The target is an (R)-specific enoyl-CoA hydratase from Alphaproteobacteria.

Target sequence: MSLADVLTRNEFTWTPRQADFDAFARISGDDNPIHVDPAFSARTRFGRTVSHGMLLYARVFGHLEALYPGRKHDLQTLMFPNPSYADEELVLSFAESPDQPGRIMIEIRRSGDGAVTLSGTCDLGEMS

Starting binder: MSEDEAEITIEIDKKTGIATVTIRSSDKTLKVMRALAKANGGPVDEELVPGVPPIEELKEAMKPYSKLFKFNDQ

Predicted starting complex, target first:
Amino acid sequence: MSLADVLTRNEFTWTPRQADFDAFARISGDDNPIHVDPAFSARTRFGRTVSHGMLLYARVFGHLEALYPGRKHDLQTLMFPNPSYADEELVLSFAESPDQPGRIMIEIRRSGDGAVTLSGTCDLGEMS
Amino acid sequence: MSEDEAEITIEIDKKTGIATVTIRSSDKTLKVMRALAKANGGPVDEELVPGVPPIEELKEAMKPYSKLFKFNDQ
């Protein structure tokens, strides 16, 4: 057994851009001005545009498919405690739950201050 | 087989305002998520979803998710 098997954690970085928010708004139809209108967002408690939660989850989903190919996604529980801003690096972290077989623990945090922007789990089933 | 729909539950903690989203996946949800992941440049298993669905299909499938942002705006 390697040391990596004992300390299993997969981390990736991603720096979203305003263009990513704008494109996702076009694709999804969710053009809430908090995501795409800097003047509107400047008046909110965030002060700037923020990512759609669904854009964060789409990125997570892609990583899960790559890390665990062929596994059926069953139940996902996601929290979005803090905003993700354009041009600020995020760290995506995936770890297998020690207590619940098939459950992947998921976290996105901002590199700059460690604030969690997505926290949750994905329950993976058997190979289909 | 139109009844193969995802179930999405949104609960908001009244003290913190933080939403918890629970998604019970369906075949339709998985197809949409794979297409969205590919469209945003992230890793995708190409054997499962080789292309991006038409934008109208994506918009319809995204309707349950578009509400995630309303409880964080105020």

Every structure and every effect on binding described here comes from a computational model's assessment of the interface, and none has been measured.

The first trial, L48H in a binder loop, leaves predicted affinity about level. The leucine only grazes target E65, and the histidine finds no lasting partner, so there seems to be little at stake in the exchange. The starting design remains the incumbent, the best so far and the base for the next mutation.

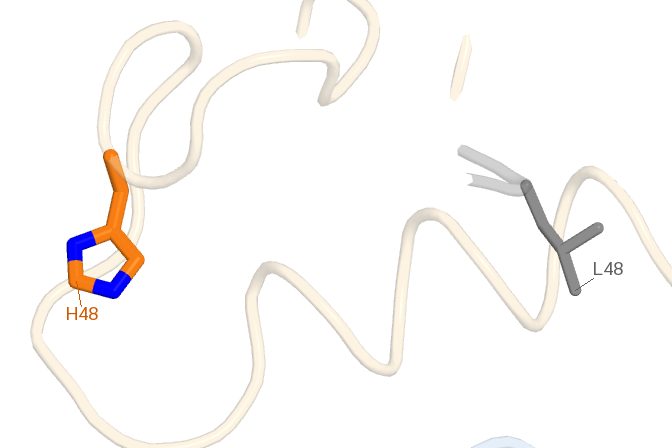
L48H, with the old side chain in gray and the new in orange; target residues, blue in close-ups, are too distant to appear here. The close-ups each come from a single predicted structure, whose polar contacts are dashed; the discussion ignores those that don't recur across predictions.

Together, M33R and N72V are predicted to diminish binding and are dropped. In the incumbent, M33 on the first helix nestles among target M54, Y57, A58 and F61, while loop residue N72 brushes target F46 and F80. The variant cannot be placed reliably, so its contacts are unknown. A charge forced into that hydrophobic patch is a plausible cause, though the mutations are not tested separately.

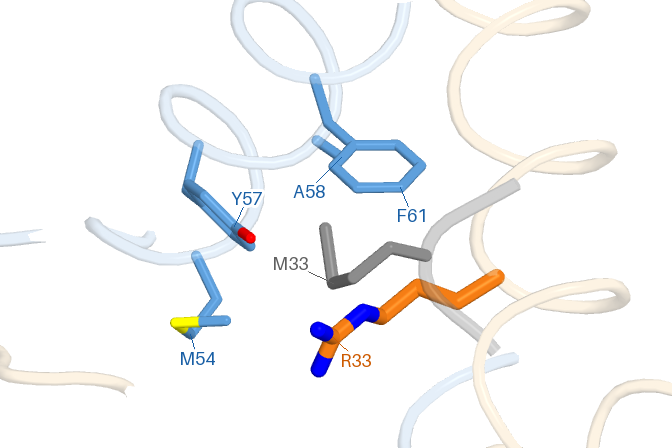
M33R with target M54, Y57, A58 and F61.

With M33W, the modelled interface holds steady, and methionine stays. Tryptophan meets the same target residues, suggesting that the patch accepts a larger hydrophobic group. Any benefit may be offset as binder I23 leaves target Y57 and the backbone of binder N40 loses its hydrogen bond to target R59.

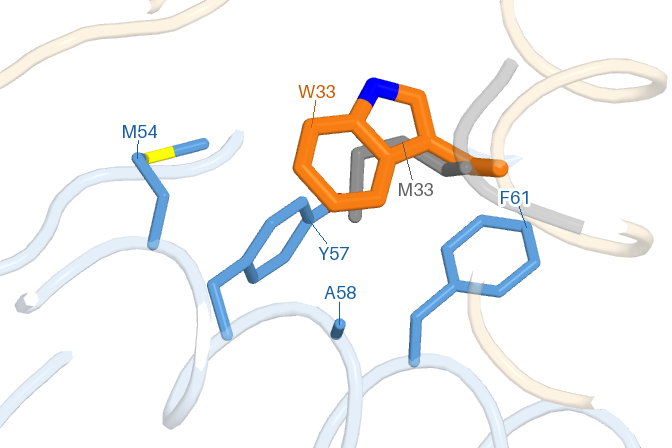
M33W with target M54, Y57, A58 and F61.

Predicted affinity rises with I55E, on the binder's second helix, and this variant becomes the incumbent. Isoleucine rests against target I27. Glutamate preserves that contact and adds a salt bridge to target R26, while binder K59 also settles against I27. Glutamate probably suits the spot because its methylene groups can cover a nonpolar neighbour as its carboxylate reaches the arginine.

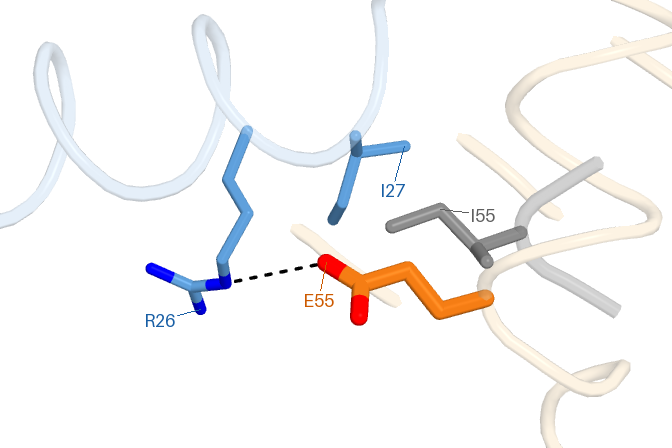
I55E with target R26 and I27.

Q74F, at the binder's C-terminus, makes no real difference to predicted affinity and is not kept. Where glutamine skims target R45, the new residue hydrogen-bonds to it through the backbone and lays its ring against target F46. These added contacts do not explain the flat result.

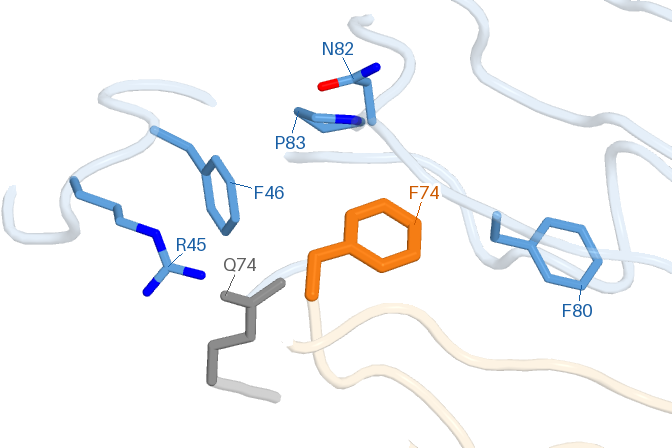
Q74F with target R45, F46, F80, N82 and P83.

V21I, on the binder's second strand, also leaves computed binding much as it was, so valine stays. Either residue forms a backbone hydrogen bond with target L78. The larger isoleucine reaches target F80, but binder M33 loses touch with target M54, perhaps an even trade.

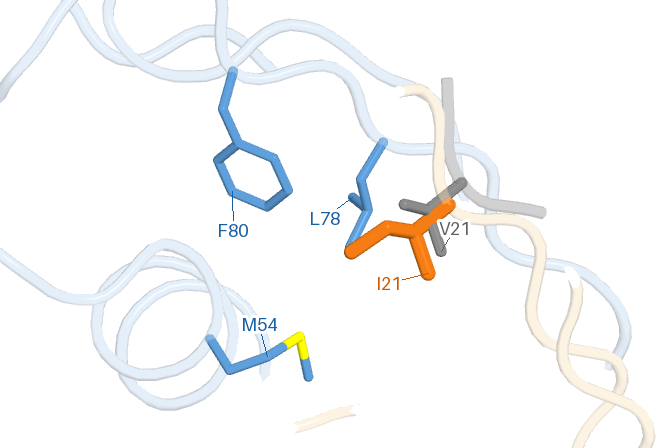
V21I with target M54, L78 and F80.

The loop mutations G42F and D73P are predicted to boost binding greatly, and both are carried forward. G42 hardly reaches target R59, whereas phenylalanine lies across target R59, G62 and H63. D73 has no stable partner, whereas proline sits against target F80. That residue also gains contact with binder V21 and a backbone hydrogen bond with binder A19, although a few contacts lapse elsewhere. Both mutations plausibly bury more surface, and neither can be credited alone.

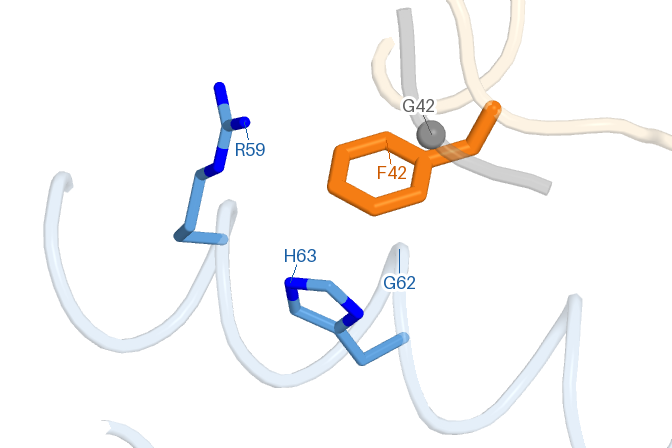
G42F with target R59, G62 and H63.

When T20K is paired with V44L, the modelled interface deteriorates, and the incumbent stands. On the binder's strand, lysine retains threonine's contact with target M79 and adds T77. In the loop, leucine meets target G62, where valine only grazes E65. However, binder V21 parts from target F80 and binder R34 from target G70. These losses may outweigh the gains, but either mutation could be responsible.

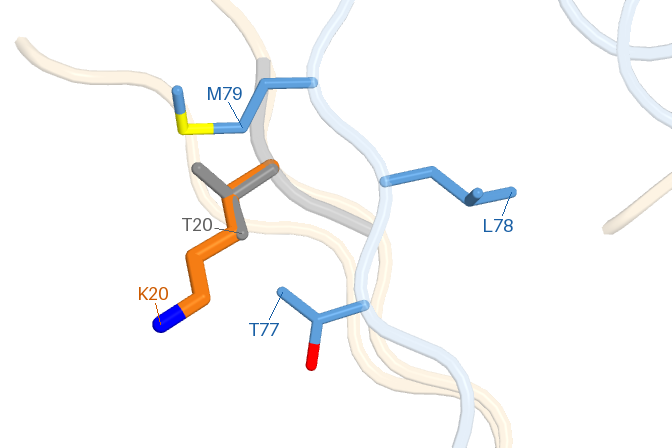
T20K with target T77, L78 and M79.

M62L, on the second helix, makes predicted affinity fall and is rejected. Methionine spans target I27 and S28, while leucine touches only I27. Both are hydrophobic, so the likely difference is shape: the branched leucine lacks methionine's flexible reach.

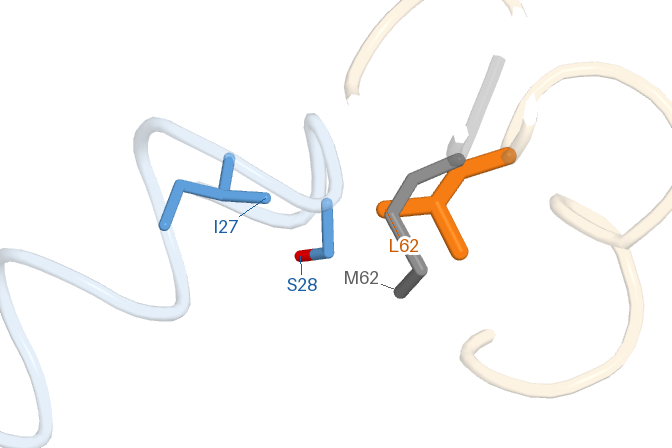
M62L with target I27 and S28.

Combining T20E with M62L sends predicted affinity sharply down, and neither is kept. L62 again misses target S28, and E20, like threonine, lies against target M79. The hydrogen bonds from binder A19 to target F80 and from binder R34 to target G70 disappear. Because M62L alone costs less, T20E appears to add harm in this setting, possibly because glutamate supports a strand less well than the β-branched threonine.

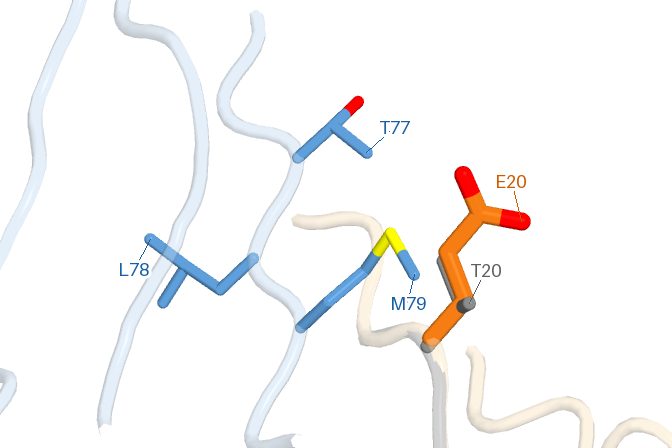
T20E with target T77, L78 and M79.

The modelled interface deteriorates badly with V21S, which is discarded. Serine maintains the backbone hydrogen bond to target L78 but gives up valine's contact with target F80. The binder shifts position, and its A19 no longer bonds to F80. Since isoleucine was tolerated earlier, this site seems to need a nonpolar side chain to help seat the strand.

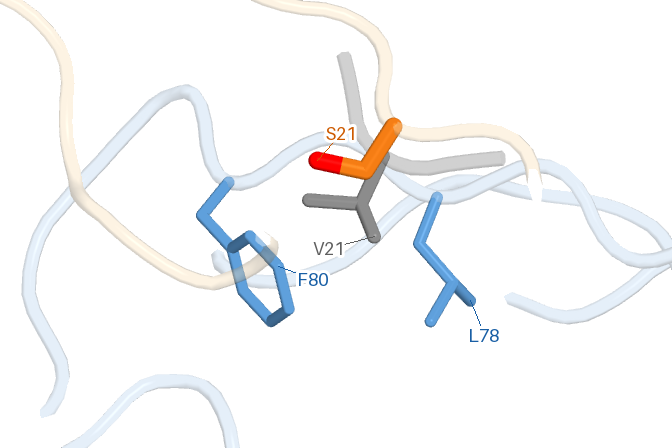
V21S with target L78 and F80.

F42Y is predicted to diminish binding severely, so phenylalanine remains. Tyrosine covers the same target residues, R59, G62 and H63, and the local contacts offer no explanation. Farther away, binder A19 and V21 lose their hold on target F80. One possibility is that the added hydroxyl is hard to accommodate and disturbs the wider fit.

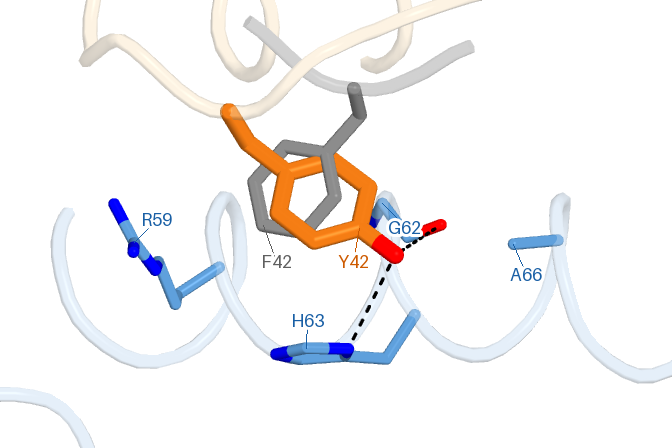
F42Y with target R59, G62, H63 and A66.

With N40L, on the first helix, predicted affinity rises steeply, giving a new incumbent. By this stage the asparagine has no consistent contact with the target. Leucine engages target A23 and F24, while binder L36 regains target F24 and binder F42 reaches target W14. Replacing an idle polar group seems to complete a hydrophobic cluster, outweighing the hydrogen bonds that binder R34 loses to the target backbone.

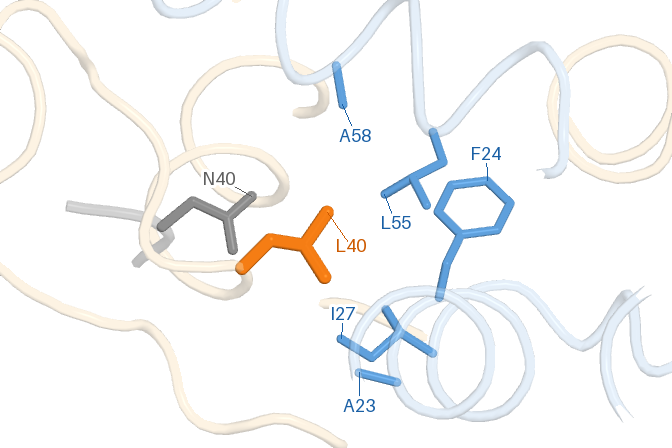
N40L with target A23, F24, I27, L55 and A58.

Next come T29F and L48R, with which the modelled interface improves, and both join the incumbent. On the first helix, T29 makes no regular contact, but phenylalanine leans against target Y57. In the loop, L48 only skirts target E65 and S128, whereas arginine rests on target G70. The aromatic pairing is an appealing explanation, yet this trial cannot separate it from the arginine's contribution.

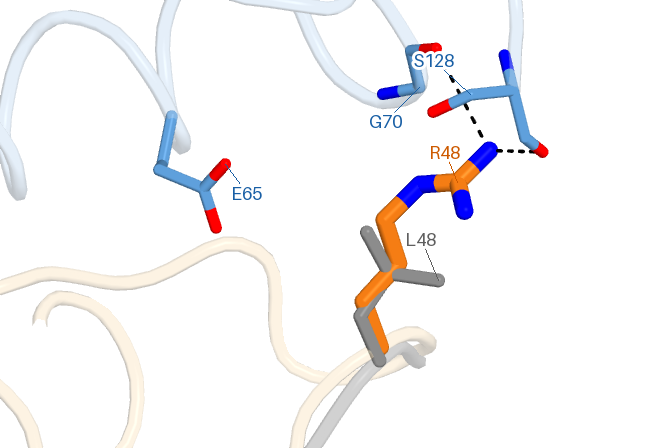
L48R with target E65, G70 and S128.

Predicted affinity falls when I23Y accompanies E55D, and the pair is set aside. On the strand, tyrosine retains isoleucine's contact with target Y57 and its backbone bonds to target Q76, and also presses against Q76 and L78. Aspartate preserves the salt bridge to target R26 but lacks glutamate's close fit against R26 and I27. The shorter acid may cover too little surface, or the tyrosine may crowd its site.

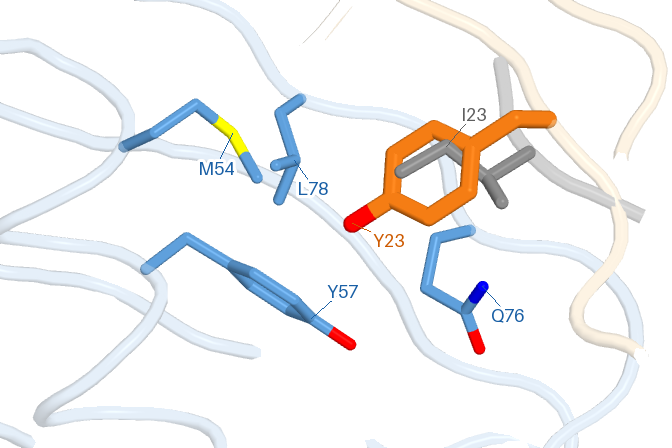
I23Y with target M54, Y57, Q76 and L78.

I23Q with F42E is predicted to diminish binding greatly, leaving the incumbent in place. Glutamine gains a hydrogen bond to target Q76 but abandons target Y57. The incumbent's F42 fits among target W14, L55, A58 and R59, while glutamate holds only R59, now with a salt bridge. The new polar bonds apparently cannot repay the lost hydrophobic burial, though each mutation's share is unknown.

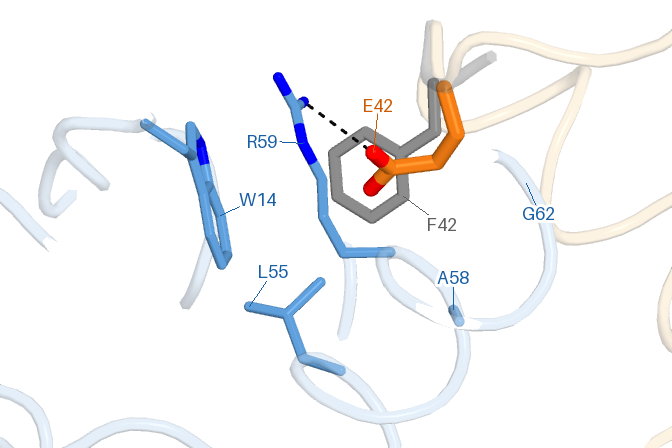
F42E with target W14, L55, A58, R59 and G62.

T22F leaves the modelled interface about as good as before and is not adopted. This strand threonine lightly touches target L75, Q76 and T77. Phenylalanine makes firmer contact with T77, but binder R24 comes away from target L75, which may cancel the gain.

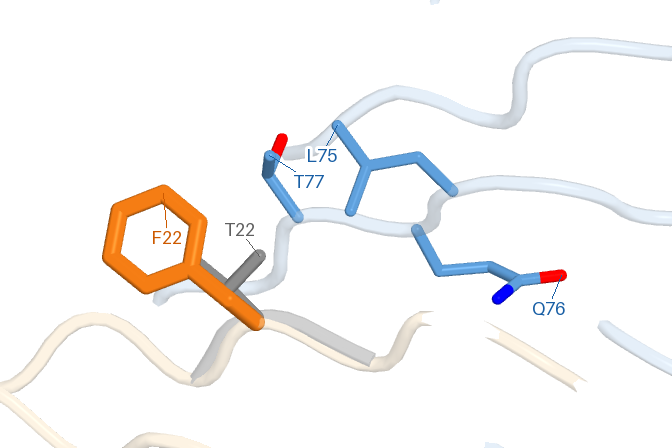
T22F with target L75, Q76 and T77.

With S25H and K59N, predicted affinity scarcely moves, and the incumbent is retained. In the loop, histidine keeps the backbone bond to target D74 and lies against H73 and D74, exchanging serine's hydrogen bonds to target H73 and Q76 for one to Y57. Binder F29 meanwhile loses target Y57. On the second helix, asparagine replaces lysine's contact with target I27 by a hydrogen bond to its backbone. The trades appear to balance.

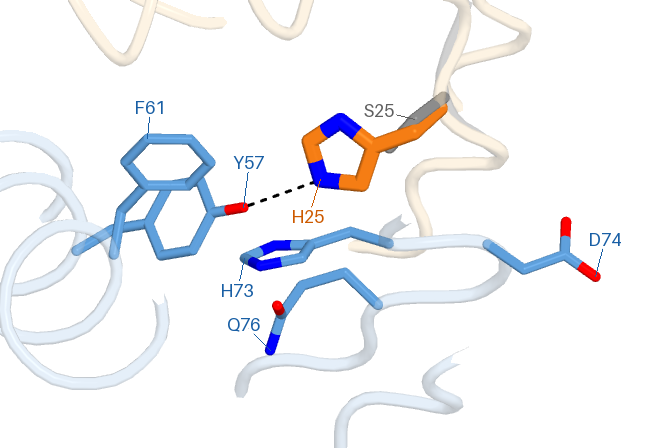
S25H with target Y57, F61, H73, D74 and Q76.

The best design overall carries T29F, N40L, G42F, L48R, I55E and D73P. Its interface is modelled with confidence, and its predicted affinity is far above that of the start.

Final binder: MSEDEAEITIEIDKKTGIATVTIRSSDKFLKVMRALAKALGFPVDEERVPGVPPEEELKEAMKPYSKLFKFNPQ

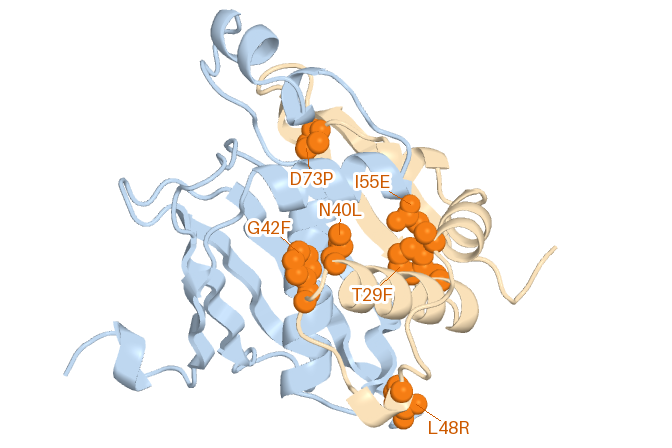
The final complex, with the target in pale blue, the binder in pale orange and side chains that differ from the start as orange spheres.

Against this target, the predictions favor a binder that pairs its backbone with the target strand from D74 to L78 and covers the neighbouring helices with hydrophobic side chains. On the binder's strand, they prefer threonine at 20 and valine or isoleucine at 21, with I23 resting against target Y57. On its first helix, position 33 accepts methionine or tryptophan beside target Y57, A58 and F61, and position 40 favors leucine against target A23 and F24. Binder position 42 does best with phenylalanine, among target W14, L55, A58 and R59.

On the binder's second helix, the predictions favor glutamate at 55 to reach both target R26 and I27, and methionine at 62 to span target I27 and S28. Binder F29, R48 and P73 extend the interface, though each was introduced only as half of a pair.

The binder changes to avoid are serine at 21, tyrosine at 42, leucine at 62 and probably glutamate at 20. Paired trials also cast doubt on a charge at 33 or 42, glutamine at 23 and a shorter acid at 55. Across these models, a salt bridge looks most useful when the nonpolar contact around it is preserved.